Nanobody substitutions against an eL8/eL30/eS12/Gadd45 domain protein

The target was the ribosomal protein eL8/eL30/eS12/Gadd45 domain-containing protein.

Target sequence: MTEDLRNALEEKKVILGSKRTLKYLKLGNVKKVIISSNAPESVKKDVEHYTKLTGIELETFDGTSKQLGIFCGKPFSISALAVVSK

Starting nanobody, numbered sequentially along the chain: QVKLEESGGGSVQTGGSLRLTCAASGRTSSIIWMGWFRQAPGKEREFVSGINSLYGIPGYADSVKGRFTISRDNAKNTVDLQMNSLKPEDTAIYYCAAVLRSSGSSSNAFPFYWGQGTQVTVSS

The two are predicted to dock like this:
Amino acid sequence: MTEDLRNALEEKKVILGSKRTLKYLKLGNVKKVIISSNAPESVKKDVEHYTKLTGIELETFDGTSKQLGIFCGKPFSISALAVVSK
Amino acid sequence: QVKLEESGGGSVQTGGSLRLTCAASGRTSSIIWMGWFRQAPGKEREFVSGINSLYGIPGYADSVKGRFTISRDNAKNTVDLQMNSLKPEDTAIYYCAAVLRSSGSSSNAFPFYWGQGTQVTVSS
Repeated sequence: MTEDLRNALEEKKVILGSKRTLKYLKLGNVKKVIISSNAPESVKKDVEHYTKLTGIELETFDGTSKQLGIFCGKPFSISALAVVSK
Repeated sequence: QVKLEESGGGSVQTGGSLRLTCAASGRTSSIIWMGWFRQAPGKEREFVSGINSLYGIPGYADSVKGRFTISRDNAKNTVDLQMNSLKPEDTAIYYCAAVLRSSGSSSNAFPFYWGQGTQVTVSS
């Protein structure tokens, strides 16, 4: 997971944020979704719903939203992100 | 306790380049993120770029992607911000910032340590 996300970030194939992730899921351009371990329940439910409907892979990051933000080089919490195909 | 010292600010013309350096001293082993914010007169301080300390993964604000590059020197506890293709709207005081690992913190707030700031002026 860590190396896959790192590679996707270097390739600029990552959409950050729960609202943007859900938007891209509905548009169908998503390869994988990653959520933080402490993502809000509403975010978890929505992401689980749409990833099941579309067959898109869902993974949980081993860390909090704060740690996921720091991992992505951002100084704010990130609860969900999407790895996009192109 | 961490101390951050910026250098490299100055004046350039539109299209020019500058390189900022931030040097950290003190309890640097606790740093989990270092980066840059900027503040133009009359505006709020805004994120520019940052880098996580463990893996060196960079992050950028949309307004600077493709023009700015952040890097970390593994030996020196420094981060550099290479600023290319500068525009008048990049004019601001640039502040180095660090986030430290804190035990027991569950807040979604990011307690930052700040440098003194360095002026960058881009003229047309």

All structures and effects described here came from a structure prediction model, not from measurement, and real binding may differ.

Computationally, the mutant carrying Y55F, I57L and R101G bound less well than the starting design. In the binder's CDR2, Tyr55 had rested on the target's Thr2 and Phe71, and Ile57 on its Arg6, Phe71 and Cys72, all helical residues. Arg101 in CDR3 had no lasting contact. The mutant could not be placed reliably on the target. Removing a hydroxyl and moving a side-chain branch may have disturbed the CDR2 fit, but the effects could not be separated. The starting sequence remained the working design.

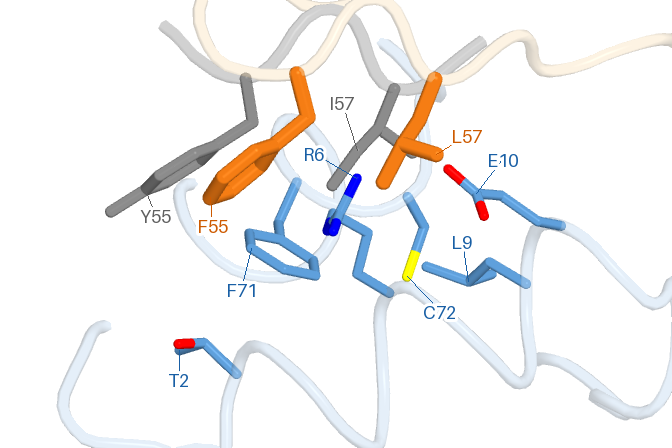
I57L and Y55F near the target's Thr2, Arg6, Phe71 and Cys72, with old side chains in gray, new ones in orange and target residues in blue. Dashes in these pictures mark polar contacts in a single prediction; some don't hold up in repeat predictions, and the text doesn't count them.

All told, the I51L/F110I mutant was predicted to bind much more weakly than the working design. Ile51 in CDR2 had only grazed the target's Gly73, whereas Phe110 in CDR3 had lain across the target's helical Lys66 and Ile70 and its loop residues Pro75, Phe76 and Ser77. No dependable complex emerged. Phe110 was the likelier loss, since a compact isoleucine covers less surface than a flat aromatic ring.

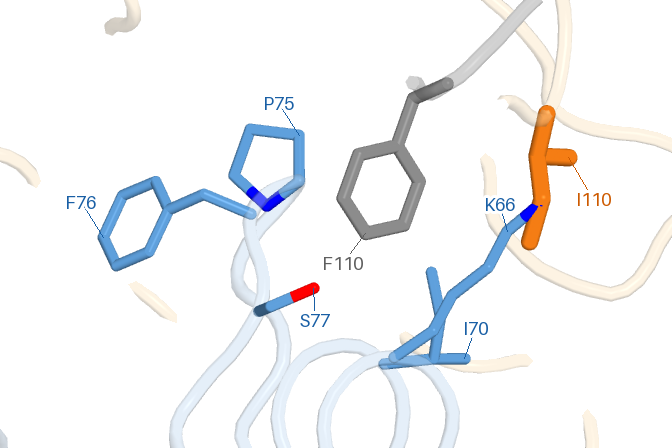
Overlay of F110I with the target's Lys66, Ile70, Pro75, Phe76 and Ser77.

The N52W and S107Y substitutions were together predicted to reduce affinity sharply, and the binding mode became uncertain. Asn52 in CDR2 had packed against the target's Ile70 and hydrogen-bonded to the backbone of its Phe71, while Ser107 in CDR3 had brushed its Lys66. Tryptophan is probably too bulky to reach that backbone as a small amide does, though the new tyrosine may also have crowded the site.

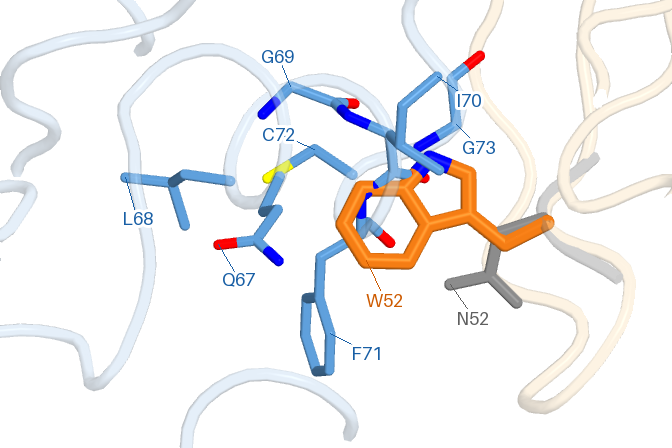
Overlay of N52W with the target's Ile70, Phe71 and their neighbors.

Modeling suggested that, with G56L, R101S and G104Y, the binder gained affinity. None of the original residues had touched the target consistently, and neither did Leu56 in CDR2 or Ser101 in CDR3. Tyr104, however, gave CDR3 a ring that packed on the target's Lys66, Gln67 and Ile70. New hydrogen bonds also ran from the backbone of the binder's Ser103 and Ser106 to the target's Lys66, and from the backbone of Tyr55 to the target's Arg6. Covering that helix and stiffening the loop plausibly helped, although Tyr104 was not tested alone. This mutant became the working design.

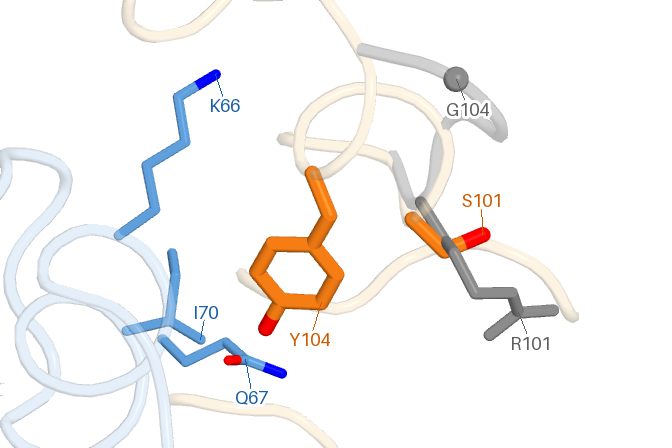
Overlay of G104Y and R101S with the target's Lys66, Gln67 and Ile70.

In the model, the binder carrying I32L and F112Q compared unfavorably with the working design. Leu32 in CDR1 only skimmed the target's Ile70, where Ile32 had packed, and Gln112 in CDR3 gave up the contact of Phe112 with the target's Pro75. Phe110 lost the target's Lys66 and Ile70, and Tyr55 lost its hydrogen bond. The binder's Val99, Pro111 and Trp33 picked up the target's Ile70, Pro75 and Lys74 respectively, apparently without compensating. Aromatic rings stack well on proline, so the polar glutamine may have been costly.

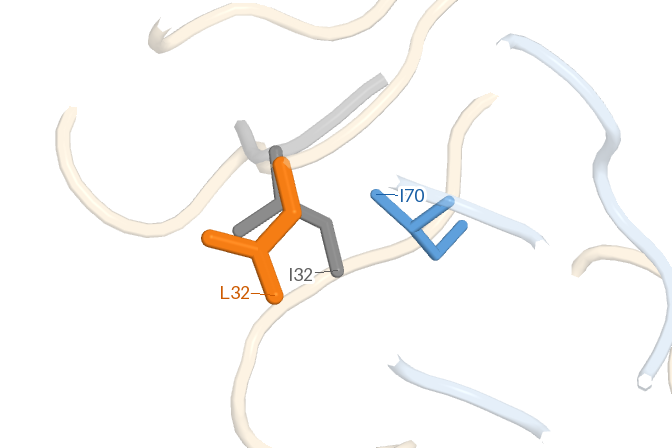
I32L beside the target's Ile70.

Overall, the I32V/S105Y/P111N mutant was expected to bind more strongly, and it became the working design. The smaller Val32 touched the target's Ile70 only lightly. In CDR3, Tyr105 just reached the target's Gln67, where serine had made no steady contact, and position 111 stayed off the target. These contacts did not explain the gain; a change in loop shape was one possibility.

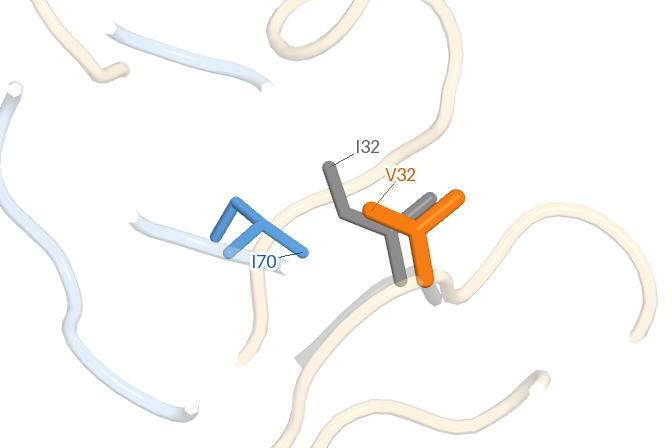
I32V beside the target's Ile70.

Combining V32D, S53T and Y105S lowered the predicted affinity severely. Asp32 kept a faint contact with the target's Ile70 but set a charge beside that hydrophobic side chain. Position 53 in CDR2 stayed clear of the target. Ser105 gave up the light touch on the target's Gln67, and the hydrogen bonds to its Lys66 shifted: the binder's Ser103 and Ser106 lost theirs, while the backbone of Ser105 and Ser107 took over. Val99 gained packing on the target's Ile70. The poorly placed charge and the rearranged CDR3 were both plausible causes.

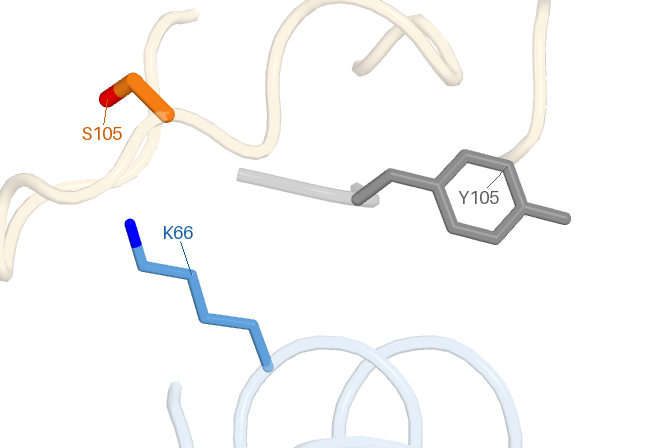
Overlay of Y105S with the target's Lys66.

Modeling indicated that, upon G50Y, S103D and F110M, the binder lost much of its affinity and no longer had a well-defined position. Gly50 in CDR2 had sat just against the target's Gly73, probably leaving little room for a ring. Ser103 had bound the target's Lys66 through its backbone, a bond that needs no acidic side chain. Flexible methionine may also have been a poor replacement for Phe110 between the target's helix and loop.

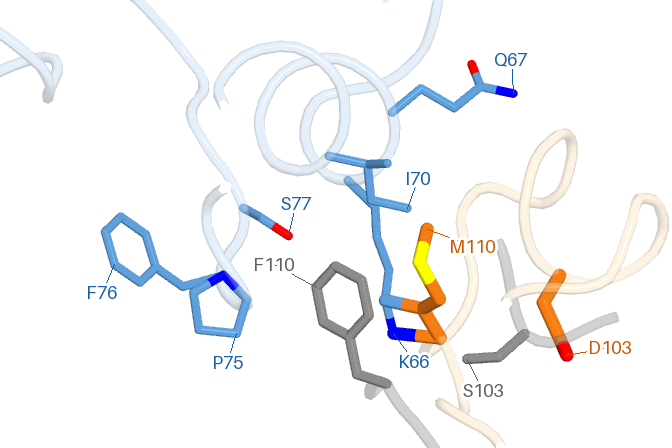
F110M and S103D near the target's Lys66, Ile70, Pro75 and Phe76.

Computationally, the mutant with I57M, S103E and F110Q bound less well than the working design. Met57 kept the target's Arg6 and Cys72 but traded its Phe71 for Leu9. Glu103 retained the backbone hydrogen bond to the target's Lys66 and added a salt bridge. Gln110 still packed on that lysine and hydrogen-bonded to the target's Pro75 backbone, but no longer packed on its Ile70, Pro75 or Phe76. The binder's Phe47 reached the target's Phe76, and Tyr55 exchanged its hydrogen bond to the target's Arg6 for packing. The new polar contacts, which must compete with water, seemingly did not repay the lost hydrophobic ones.

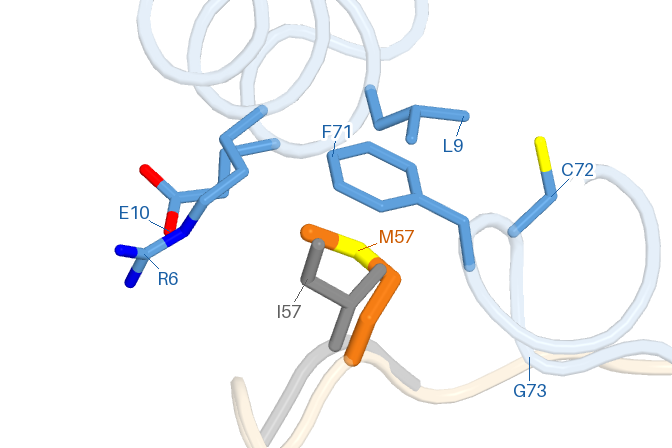
I57M near the target's Arg6, Leu9, Phe71 and Cys72.

On balance, the G50Y/N52G/Y104F mutant was predicted to bind far more weakly, with no trustworthy placement. In the working design, Asn52 hydrogen-bonded to the backbone of the target's Ile70 and Phe71, which a glycine has no side chain to do. Tyrosine again replaced Gly50 next to the target's Gly73. Phe104 kept the ring that had covered the target's Gln67 and Ile70, so the CDR2 changes seemed the more disruptive.

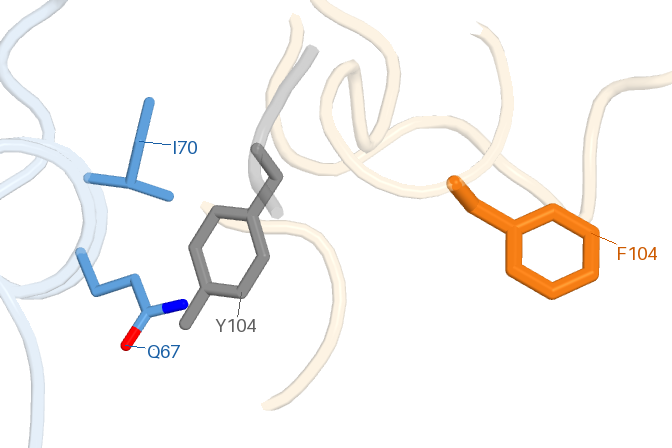
Overlay of Y104F with the target's Gln67 and Ile70.

The I57F, G59L and Y105T substitutions greatly reduced the modeled affinity and left the complex ill-defined. Gly59 in CDR2 had lain lightly along the target's Cys72, Gly73 and Lys74, where leucine might not fit. Phenylalanine may likewise have overfilled the Ile57 site among the target's Arg6, Phe71 and Cys72. Tyr105 had only a marginal contact with the target's Gln67 to lose.

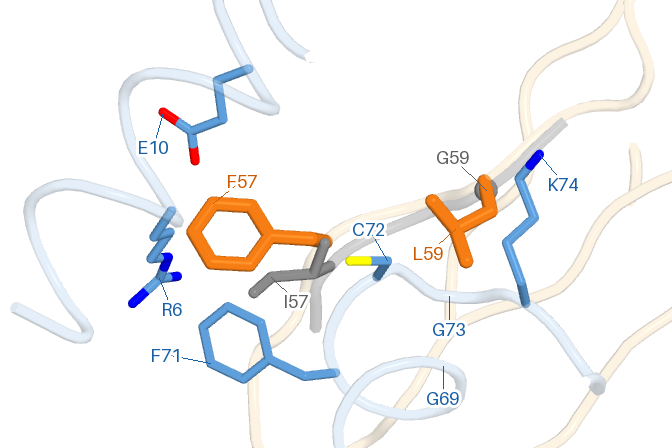
Overlay of I57F and G59L with the target's Arg6, Phe71, Cys72, Gly73 and Lys74.

Modeling suggested that N52I, P58F and Y104T together cost the binder a great deal of affinity. Isoleucine could not supply the hydrogen bonds of Asn52 to the target's backbone, and threonine lacked the ring that Tyr104 had laid on the target's Gln67 and Ile70. Pro58, barely in reach of the target's Cys72 and Gly73, may have helped shape CDR2. With no reliable structure for the mutant, any of these could have been responsible.

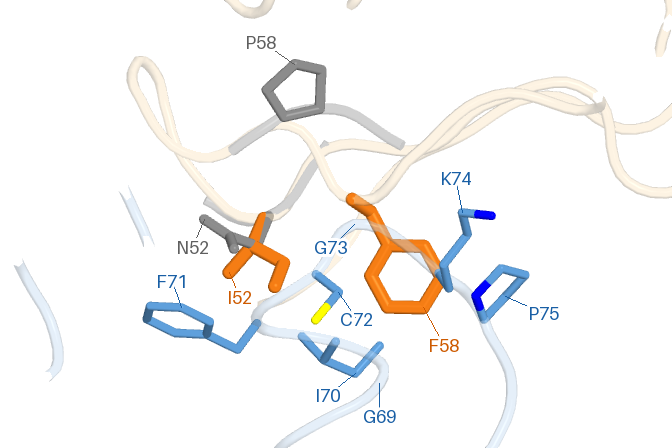
Overlay of P58F and N52I with the target's Ile70, Phe71, Cys72 and Gly73.

In the calculations, the binder carrying G50S, I51L and Y104F compared very unfavorably with the working design and could not be positioned with confidence. Gly50 and Ile51 had only grazed the target's Gly73, and Tyr104, over the target's Gln67 and Ile70, lost just its hydroxyl. The contacts offered little explanation for so large an effect. Even serine may have been too big at position 50, but a role for Leu51 or the hydroxyl remained possible.

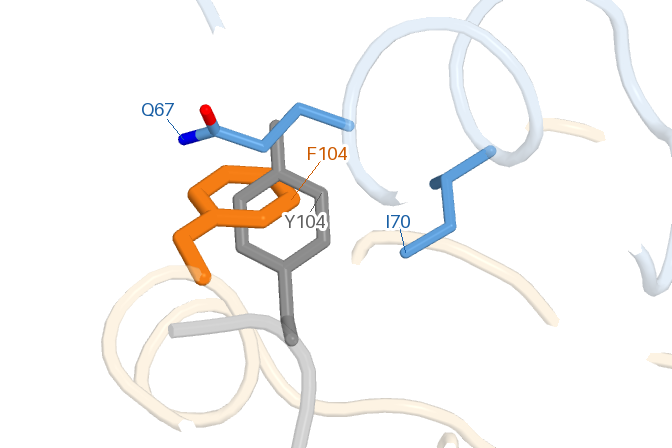
Y104F beside the target's Gln67 and Ile70.

All told, the I57W/P58V mutant was expected to bind much more weakly, again without a credible complex. Tryptophan is far larger than the isoleucine that had fitted against the target's Arg6, Phe71 and Cys72, and valine removed the backbone restraint of Pro58 near the target's Gly73. Either could have distorted this part of CDR2.

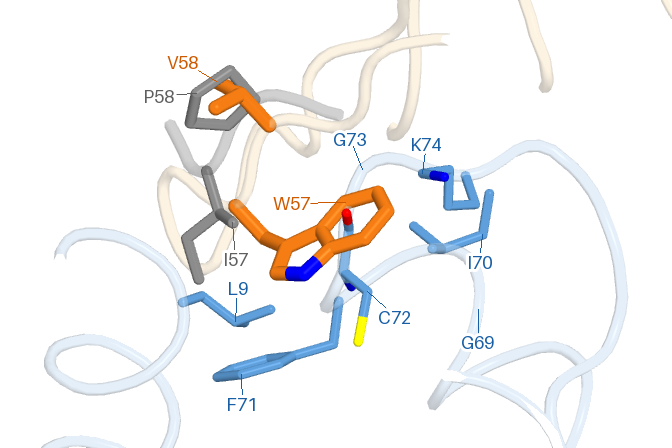
Overlay of I57W and P58V with the target's Leu9, Phe71, Cys72 and Gly73.

The V99I and N108K substitutions, both in CDR3, enhanced the predicted affinity. Val99 had only brushed the target's Ile70, whereas the slightly longer Ile99 packed on its Pro75. Lys108 kept the backbone hydrogen bond that Asn108 had made to the target's Lys66, although the Ser106 side chain lost its own bond to that lysine. Fuller hydrophobic cover of the proline was a reasonable explanation, but the two changes were not separated. The mutant became the working design.

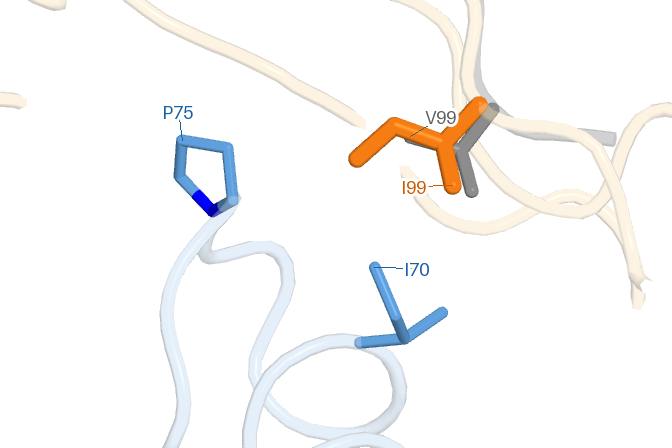
V99I near the target's Ile70 and Pro75.

Modeling indicated that, with G59Q, S106T and F110V, the binder lost affinity heavily and had no settled position. Valine was probably too short to span the target's Lys66, Ile70, Pro75 and Phe76 as Phe110 had. Glutamine added bulk where Gly59 had run close to the target's Cys72 to Lys74, and threonine may have altered the backbone through which Ser106 bound the target's Lys66.

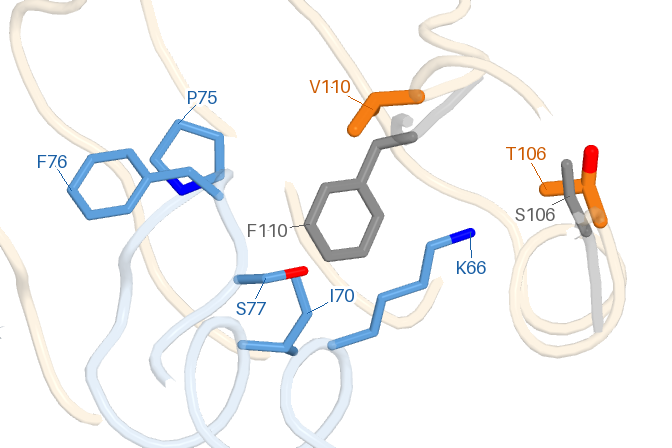
Overlay of F110V and S106T with the target's Lys66, Ile70, Pro75 and Phe76.

Computationally, the mutant carrying G50D and F110I bound far less well than the working design, and its placement was unreliable. Aspartate brought bulk and charge to the approach to the target's Gly73, while isoleucine again removed the ring lying between the target's Ile70 and Pro75. Both positions had appeared only in weaker mutants, so neither could be singled out.

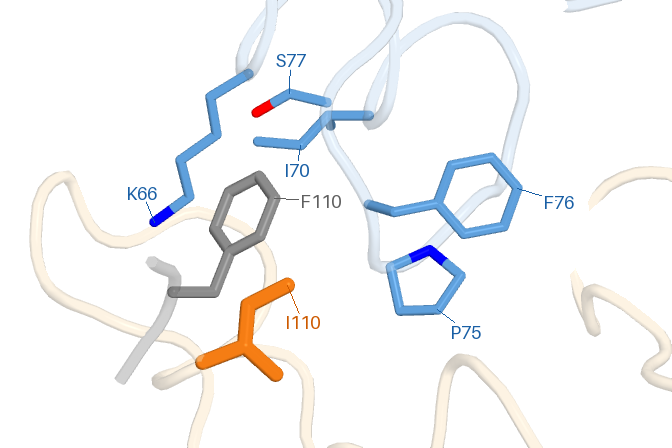
F110I near the target's Lys66, Ile70, Pro75 and Phe76.

The best design was the V99I/N108K mutant, which carried I32V, G56L, V99I, R101S, G104Y, S105Y, N108K and P111N relative to the start. It was predicted to bind far better than the starting nanobody, with a confidently modeled interface.

Final sequence: QVKLEESGGGSVQTGGSLRLTCAASGRTSSIVWMGWFRQAPGKEREFVSGINSLYLIPGYADSVKGRFTISRDNAKNTVDLQMNSLKPEDTAIYYCAAILSSSYYSSKAFNFYWGQGTQVTVSS

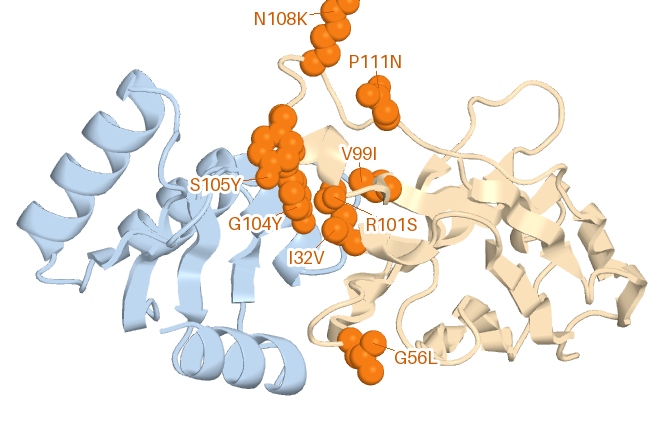
The final complex, with the target in pale blue, the binder in pale orange and side chains that differ from the start as orange spheres.

For this target, the predictions favored hydrophobic, largely aromatic cover of its Ile70 and Pro75. The binder's Trp33 and Phe110 bridged both, Val32 and Tyr104 packed on the isoleucine, and Ile99, Phe112 and the framework residues Phe37 and Phe47 surrounded the proline. Tyr55 and a medium-sized, branched Ile57 suited the patch around the target's Arg6 and Phe71. The favored polar contacts mostly involved backbone. The binder's Asn52 and Trp33 bonded to the target's main chain, the backbone of Tyr55 and Tyr60 held the target's Arg6 and Lys74, and that of Ser103, Ser106 and Lys108 held its Lys66.

The predictions disfavored mutants that replaced Phe110, Phe112, Tyr104, Asn52, Ile57 or Pro58, added a side chain at Gly50 or Gly59, or put a charge at position 32. Because substitutions always came in groups, these were patterns and not proof for any single residue. The modeled gains came from mutants that changed peripheral positions, chiefly in CDR3, and left the central aromatic residues and the close CDR2 fit intact.